Engineer: A leucine on a strand of HsaB, the reductase subunit of an actinomycete flavin-dependent monooxygenase, lies beneath our nanobody.

The target sequence: MEPVVQVDEISEATFKSVLSRFCSGVTVITALSGDQPIGFSCQSFSSLSLDPPRVCFFPARTSTSWPRIREVGRFCVNILAHDQADVCRALARSGTDKFAGVDWELSGNGSPRLSGALASIDCELDREVDGGDHTIVIARVTALAEHSEQAPLLFYRSSFERLHGH

The starting binder: QVQLQESGGGSVQAGGSLKLSCAASGRTEDIHLMGWFRQAPGQDREFVATITRDGRTNYADSVKGRFTISRDNAKNTGYLQMNSLKPEDTAVYYCAANLRRRRRSPSRRIYWGQGTQVTVSS

Backbone model:
């Protein structure tokens, strides 16, 4: 039986272990800087508001991609299908040329839309709020679309999972 | 498989208007999205406007209300009407087209024109 851990004793490992019990989908946030596609994998995504339509996500302050996407101010949220774990891994890495072998097309706001994604959400940056070692990005939704009936890529207990029976 | 040819660029005084055209040729039936980007000297290419085949439009904030994108699907031609031009609109304007995927392909589906110069003097 694992002990209850008080707030002044929380290790990074304990925090991640407990929070990993919350299953999520997986997204990739993409933008076009000049003619260069940029992006990063993001599981910390949520809807925020219907009226006005808003979403949010929480990049780490250590992200090298988010500051570049912030400068563009327009981006796409790509909701990944169950067979896109490799895309997620490619966009989770640091460095250049993360889009080698990743197929994409322009979305309506000029951002990369990843081929094979379940859905896409075209966004404009609204604001960014301090959240500690992560920031809270609030984005206005300017367009959205469903692209596939495939099952989602899931993330649970630090592993990719898939929906049973779909 | 798609070629894009821009036309209509030129020089104009601030407050003036220009209309750009982008004629597409080749396998044009697969064009889903047409758009315009621009690149000023020393700057990265930036988004201006897009239009879908069914007429949905999107504009950069810097041009909204002044620029209008349109397309003629029968002629496979896109247009950018630029009104109330400002010196900061000076740039090379590039037409872009996005093809809808029909078959698996390793190549990019985004095609660019060669660009047309727009110069707005004060």
């Amino acid at each position: 039986m694992e002990p209850v851990v008080q707030v002044d004793e929380i290790s990074e490992a304990t925090f991640k272990s407990v929070l990993s019990r919350f299953c999520s989908g997986v997204t990739v946030i993409t933008a076009l800087s000049g003619d260069q596609p940029i992006g990063f994998s993001c599981q910390s995504f949520s809807s925020l508001s219907l009226d006005p339509p808003r979403v949010c996500f929480f990049p780490a302050r250590t992200s090298t991609s988010w500051p570049r996407i912030r400068e563009v101010g327009r981006f796409c949220v790509n909701i990944l299908a169950h067979d896109q774990a490799d895309v997620c891994r490619a966009l989770a890495r640091s460095g250049t040329d993360k889009f080698a072998g990743v197929d994409w097309e322009l979305s309506g706001n000029g951002s990369p839309r990843l081929s094979g994604a379940l859905a896409s959400i075209d966004c404009e940056l609204d604001r960014e709020v301090d959240g500690g070692d992560h920031t809270i990005v609030i984005a206005r939704v300017t367009a959205l679309a469903e692209h596939s009936e495939q099952a989602p890529l899931l993330f649970y207990r630090s592993s990719f999972e898939r929906l049973h029976g779909h | 498989q798609v070629q894009l040819q821009e036309s209509g660029g030129g020089s104009v005084q601030a407050g003036g208007s220009l209309k750009l055209s982008c004629a597409a040729s080749g396998r044009t039936e697969d064009i889903h999205l047409m758009g315009w980007f621009r690149q000023a000297p020393g700057q990265d290419r930036e988004f201006v406007a897009t239009i879908t085949r069914d007429g949905r439009t999107n504009y950069a904030d810097s041009v909204k209300g002044r620029f209008t994108i349109s397309r003629d699907n029968a002629k496979n031609t896109g247009y950018l009407q630029m009104n109330s031009l400002k010196p900061e609109d000076t740039a090379v304007y590039y037409c872009a087209a996005n093809l809808r995927r029909r078959r698996r392909s390793p190549s990019r589906r985004i095609y660019w024109g060669q660009g047309t110069q727009v110069t707005v003097s004060s």

Analyst: Every structure and binding effect here is computed, not measured. Numbering is sequential along each chain, without an antibody scheme. Mutated residues are the binder's, and those they touch are the target's.

Engineer: In CDR2, T50 hydrogen-bonds to the G108 backbone. In CDR3, R108 grazes D103 and W104, while I110 rests on W104, E105 and L106. Is binding better after T50H/R108V/I110Y?

Analyst: No, it's predicted to be far worse, with no reliable pose. Larger rings at 50 and 110 may crowd the interface, but neither is isolated.

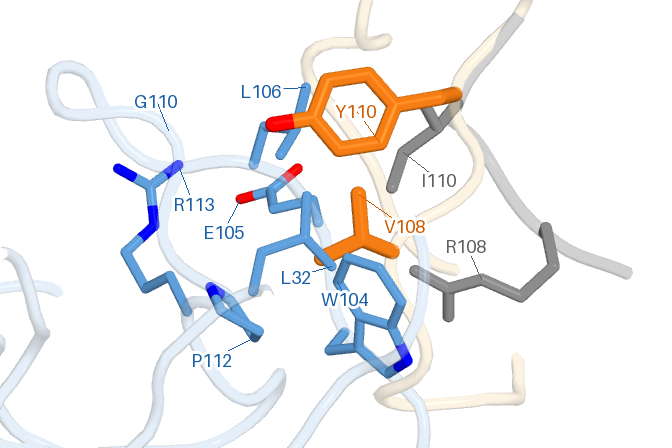
I110Y/R108V overlaid on the parent pose near target W104, E105 and L106, with old side chains gray, new ones orange and target residues blue. Each close-up shows one of several predicted models, with close polar atoms joined by dashes; the description keeps to bonds found in a majority of the models.

Engineer: N58 in CDR2 touches G108. Is N58Y harmful or helpful?

Analyst: Very helpful, by prediction. Tyrosine lies against R74, G108, N109, E124 and T142 and hydrogen-bonds to E124. Its ring probably covers surface that asparagine cannot reach. This becomes the parent sequence.

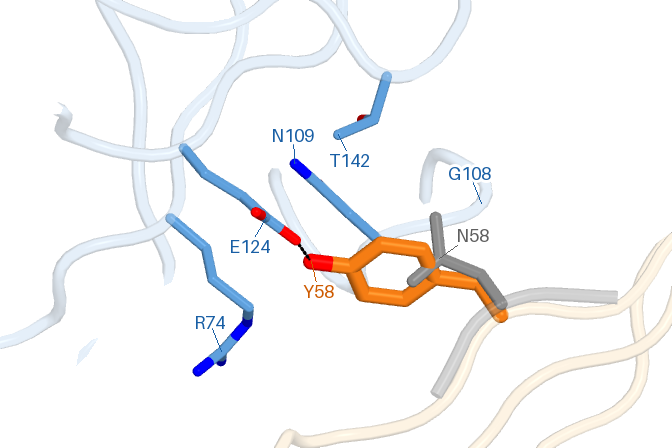
N58Y with target R74, G108, N109, E124 and T142.

Engineer: R108 now skims D103, W104, E105 and S115. Say whether R108P hurts or helps.

Analyst: Neither, as modelled. Proline makes no lasting contact, while binder R109 gains one with W104. The arginine seems dispensable, but the parent sequence stays.

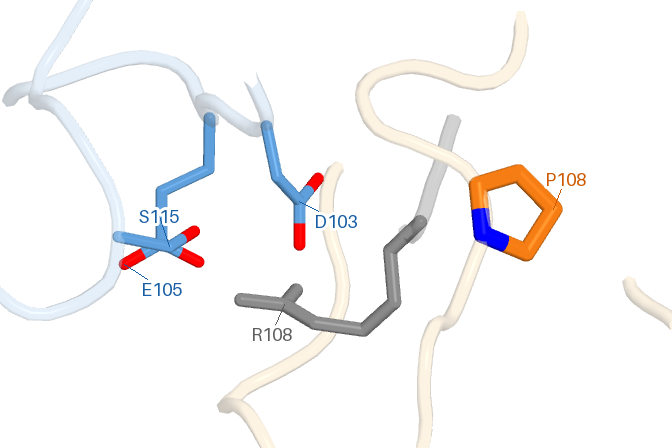
R108P with target D103, E105 and S115.

Engineer: Y58 covers the patch around N109 and bonds to E124. Would Y58Q bind better or worse than the parent sequence?

Analyst: Worse, in the prediction. Glutamine keeps G108 and N109 and hydrogen-bonds to D122 and T142, and binder D61 gains a salt bridge with R140. These apparently cannot replace the ring's packing and the E124 bond.

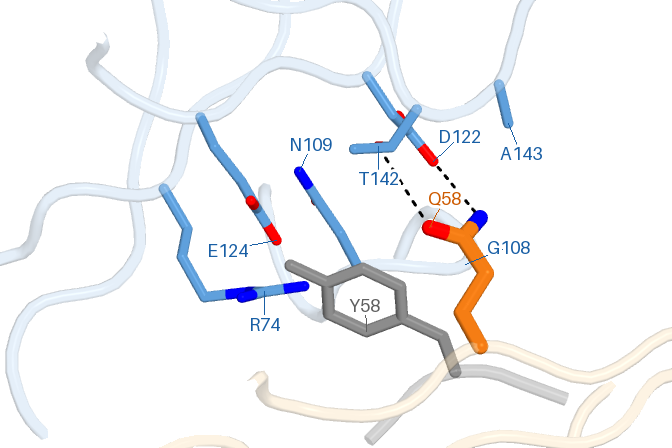
Y58Q with target R74, N109, D122, E124 and T142.

Engineer: L33 in CDR1 touches L106 and G108. In CDR3, N98 sits against E105 and L106, bonding to the latter's backbone, R101 brushes E105, and I110 meets W104 and L106. Is L33N/N98Y/R101L/I110M neutral?

Analyst: No, it's predicted to be very detrimental, leaving no trustworthy pose. Changing so much around target L106 may spoil the fit.

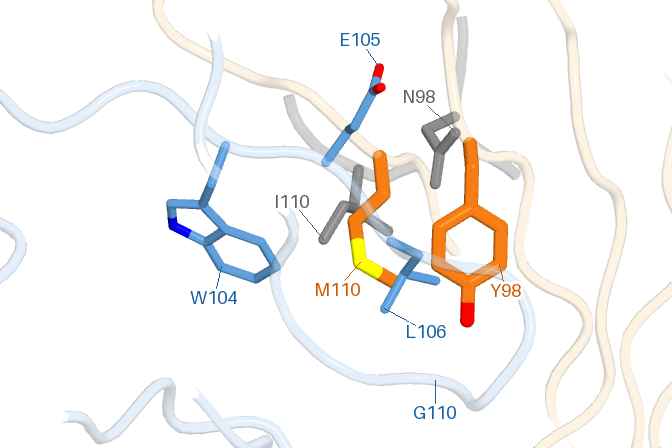
N98Y/I110M overlaid on the parent pose near target W104, E105 and L106.

Engineer: L33 contacts L106 and G108, and binder S107 hardly reaches D103. Does L33I/S107W disrupt association?

Analyst: Yes, severely, as computed. I33 touches target L106 and S107, W107 finds no stable partner, and binder Y58 loses R74. Either isoleucine's branching or tryptophan's bulk could be responsible.

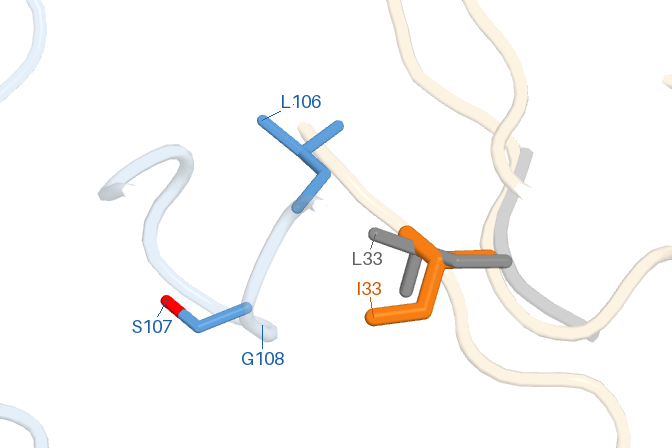
L33I with target L106, S107 and G108.

Engineer: T50, Y58 and N98 hydrogen-bond to G108, E124 and L106, respectively. Is binding better after T50V/Y58W/N98F?

Analyst: No, much worse by prediction, and the binder's placement is uncertain. Valine and phenylalanine side chains cannot hydrogen-bond, which may contribute.

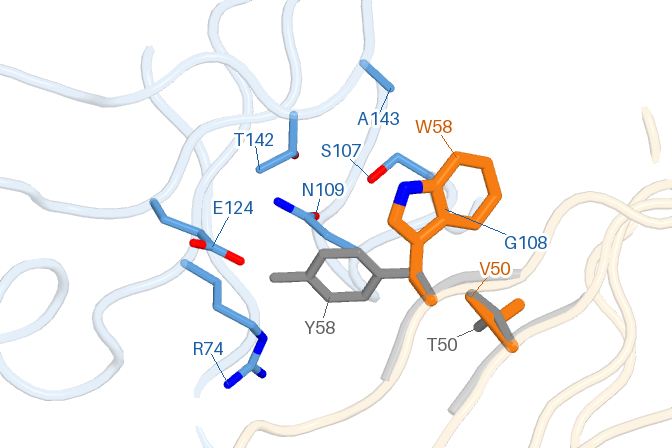
Y58W/T50V overlaid on the parent pose near target R74, G108 and E124.

Engineer: L33 leans on L106, T50 bonds to G108, and Y58 reaches R74 and E124. Is L33K/T50I/Y58S harmful or helpful?

Analyst: Harmful, the prediction suggests. The pose shifts. K33 pairs with E105 and bonds to the L106 backbone, but approaches positive R113. I50 touches L106, and S58 takes over bonding to G108. Charge repulsion and the missing ring may outweigh those gains.

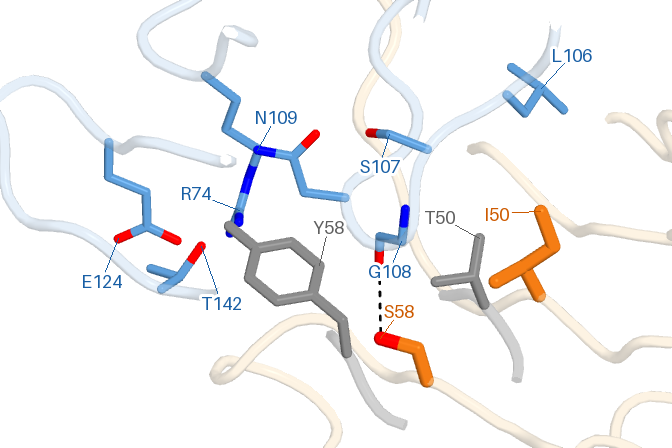
Y58S/T50I with target R74, L106, G108 and E124.

Engineer: Y58 has its broad patch, while binder S107 only brushes D103. Say whether Y58T/S107E hurts or helps.

Analyst: It hurts predicted binding. T58 retains only N109, and E107 holds nothing steadily. Threonine is probably too short to span the patch.

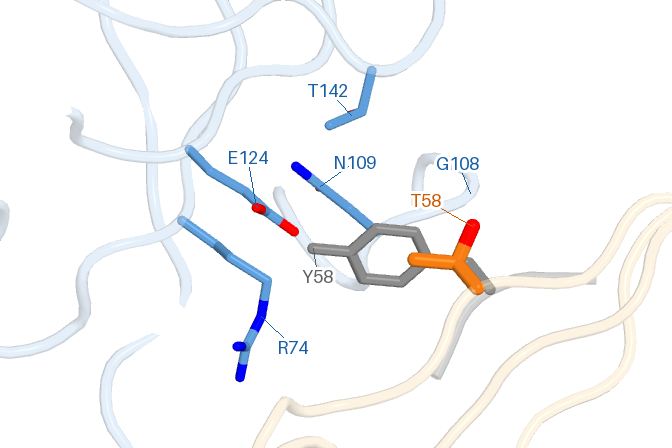
Y58T with target R74, G108, N109, E124 and T142.

Engineer: R108 grazes the region around D103, and I110 rests on W104 and L106. Would R108P/I110V bind better or worse?

Analyst: Better, as modelled, and it becomes the parent sequence. V110 touches W104, E105 and L106, while P108 has no steady partner. Since R108P alone is neutral, the smaller valine probably fits the strand better, perhaps with proline's help.

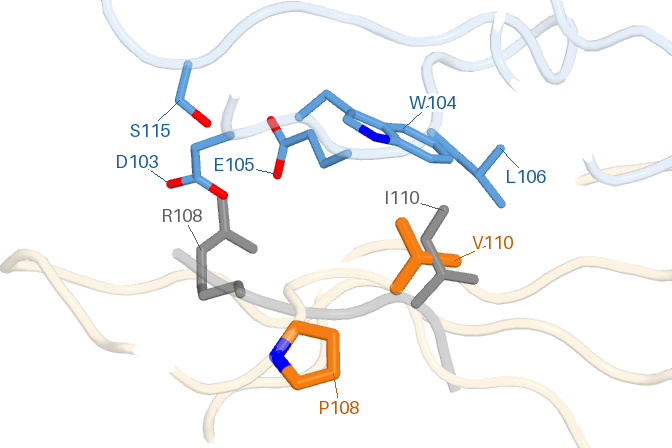
I110V/R108P with target D103, W104, E105 and L106.

Engineer: Y58 still holds its patch, and P108 sits free. Is reverting both, Y58N/P108R, neutral?

Analyst: No, it's computed to be detrimental. N58 reaches only G108, and R108 makes no lasting contact. Earlier rounds point to the lost tyrosine.

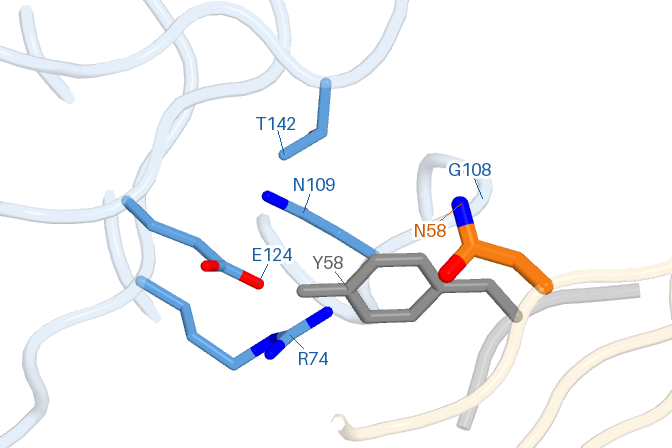
Y58N with target R74, G108, N109, E124 and T142.

Engineer: R56 in CDR2 has no regular target contact. Does R56S disrupt association?

Analyst: No, predicted association is about the same. Serine is equally unengaged, though binder L33 loses contact with L106. The parent sequence stays.

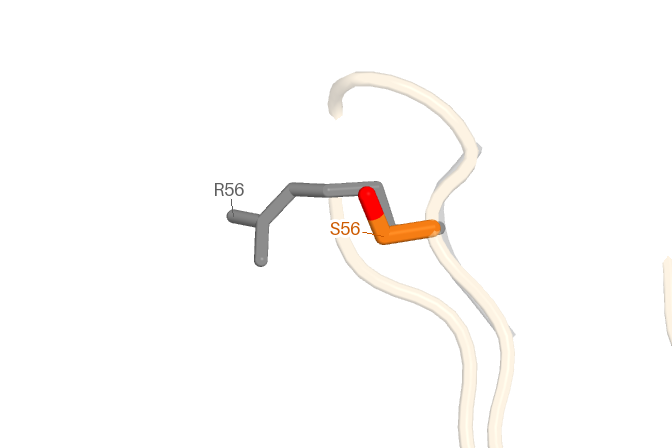
R56S, with no target residue close enough to draw.

Engineer: Y58 bonds to E124, N98 to L106, and R109 to S115, with a salt bridge to D103. V110 lies along W104 through L106. Is binding better after Y58P/N98T/R109T/V110D?

Analyst: No, it's expected to be far worse, and no dependable pose emerges. Losing the ring and salt bridge while placing an acid near target E105 could all contribute.

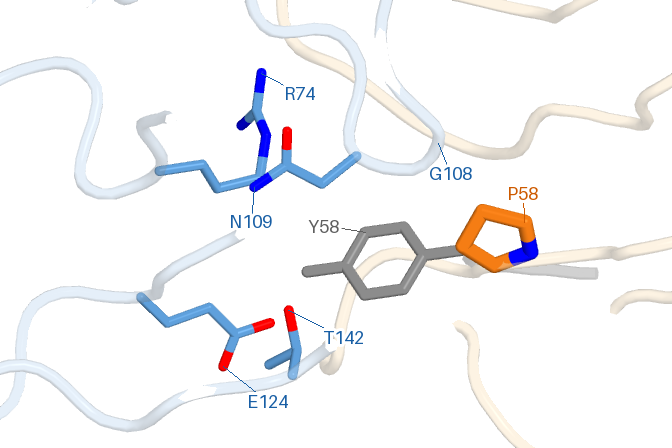
Y58P with target R74, G108, N109, E124 and T142.

Engineer: L33 and N98 both touch L106, and Y58 covers the surface around N109. Is L33V/Y58H/N98Q harmful or helpful?

Analyst: Very harmful in the model, with no convincing pose. The chemistry changes modestly, so side-chain reach may matter, though no single mutation can be blamed.

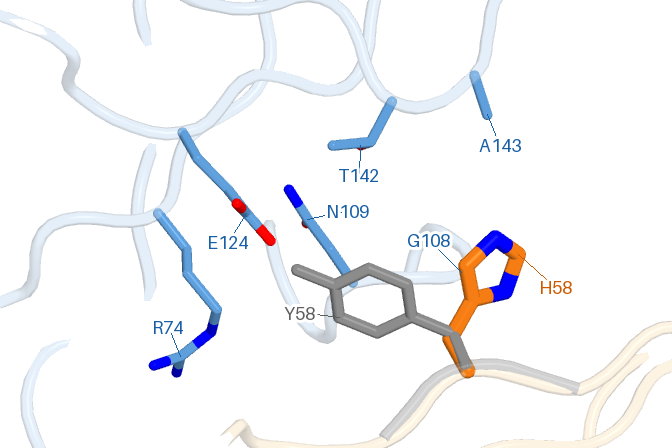
Y58H overlaid on the parent pose near target R74, N109, E124 and T142.

Engineer: Binder M34 in CDR1 and S107 in CDR3 lack steady contacts, and L99 in CDR3 just grazes E105. Say whether M34L/L99I/S107P hurts or helps.

Analyst: It helps predicted binding and becomes the parent sequence. P107 settles against D103, while L34 and I99 stay unengaged. Binder R100 gains a salt bridge with E105, albeit near target R113. Proline may steady the loop, but its share isn't isolated.

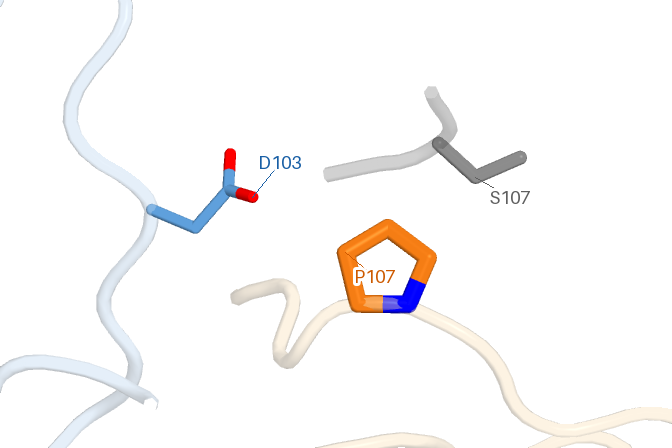
S107P near target D103, with the earlier binder overlaid on the new pose.

Engineer: Binder E29 in CDR1, R56 in CDR2, and R103 and P106 in CDR3 all lack stable contacts. Would E29L/R56S/R103D/P106D bind better or worse?

Analyst: Better, by prediction, so this is now the parent sequence. None of the replacements steadily touches the target either, leaving the gain unexplained by contacts.

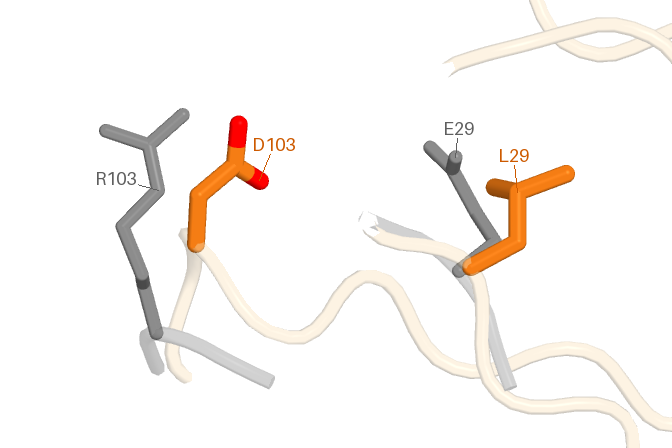
E29L/R103D, with no target residue close enough to draw.

Engineer: Y58 lies against R74, G108, N109 and T142 and bonds to E124. Is Y58E neutral?

Analyst: No, it's modelled as detrimental. Glutamate keeps G108 and N109 but sits near D122, while binder D61 approaches E124. Repulsion between acids probably compounds the loss of the ring.

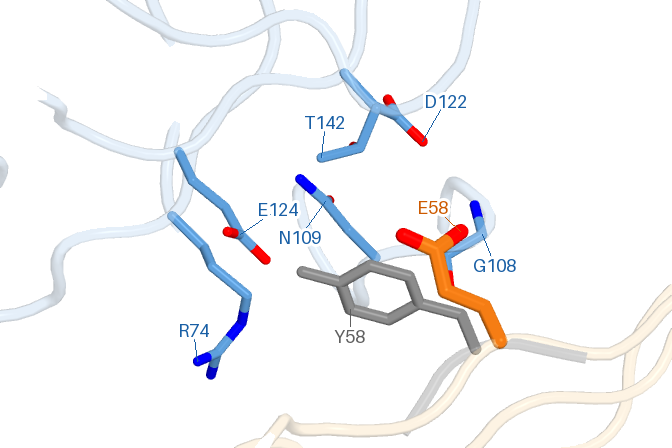
Y58E with target R74, G108, N109, D122 and E124.

Engineer: N98 rests on E105 and L106 and bonds to the L106 backbone. Does N98D disrupt association?

Analyst: Yes, predicted association suffers greatly. Aspartate keeps those contacts but puts a negative charge beside E105, which binder V110 stops touching. With shape nearly unchanged, charge is the likely cause.

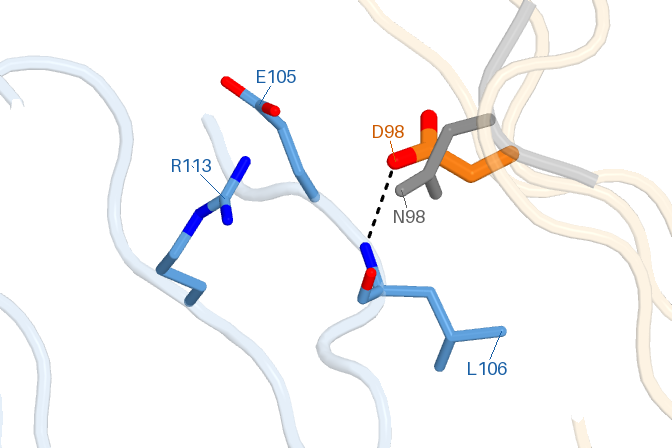
N98D with target E105, L106 and R113.

Engineer: Which design comes out best overall?

Analyst: The one carrying E29L/M34L/R56S/N58Y/L99I/R103D/P106D/S107P/R108P/I110V. It is predicted to bind far better than the start, with a confidently modelled interface.

Its sequence: QVQLQESGGGSVQAGGSLKLSCAASGRTLDIHLLGWFRQAPGQDREFVATITRDGSTYYADSVKGRFTISRDNAKNTGYLQMNSLKPEDTAVYYCAANIRRRDRSDPPRVYWGQGTQVTVSS

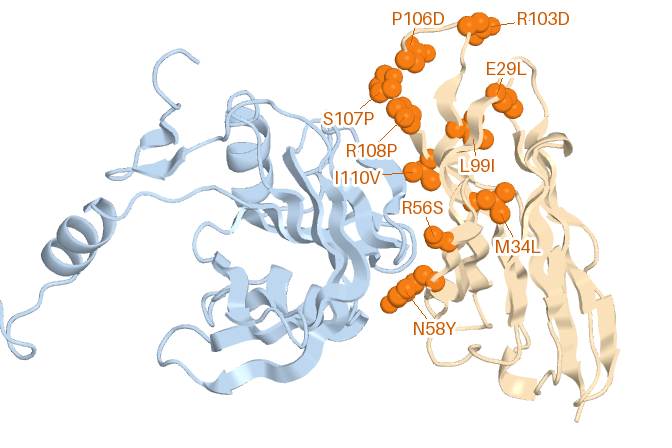
The final complex, with the target pale blue, the binder pale orange and side chains differing from the start as orange spheres.

Engineer: What does this target want from a binder?

Analyst: The predictions favor tyrosine at binder position 58, spanning target R74, G108, N109 and T142 and bonding to E124. Along the target's W104 to L106 strand, they favor neutral asparagine at 98 for the backbone bond and compact valine at 110. Binder L33 covers L106 and T50 bonds to G108, though neither is varied alone. The framework's F37, R45, F47 and W112 add packing but go untested.

The predictions disfavor smaller side chains at 58 and acids at 58 or 98, where the target is already negative. Combinations putting bulky rings at 50 or 98 also fare poorly. Loop positions outside these contacts offer more room for change, provided the tyrosine and backbone bonds stay in place.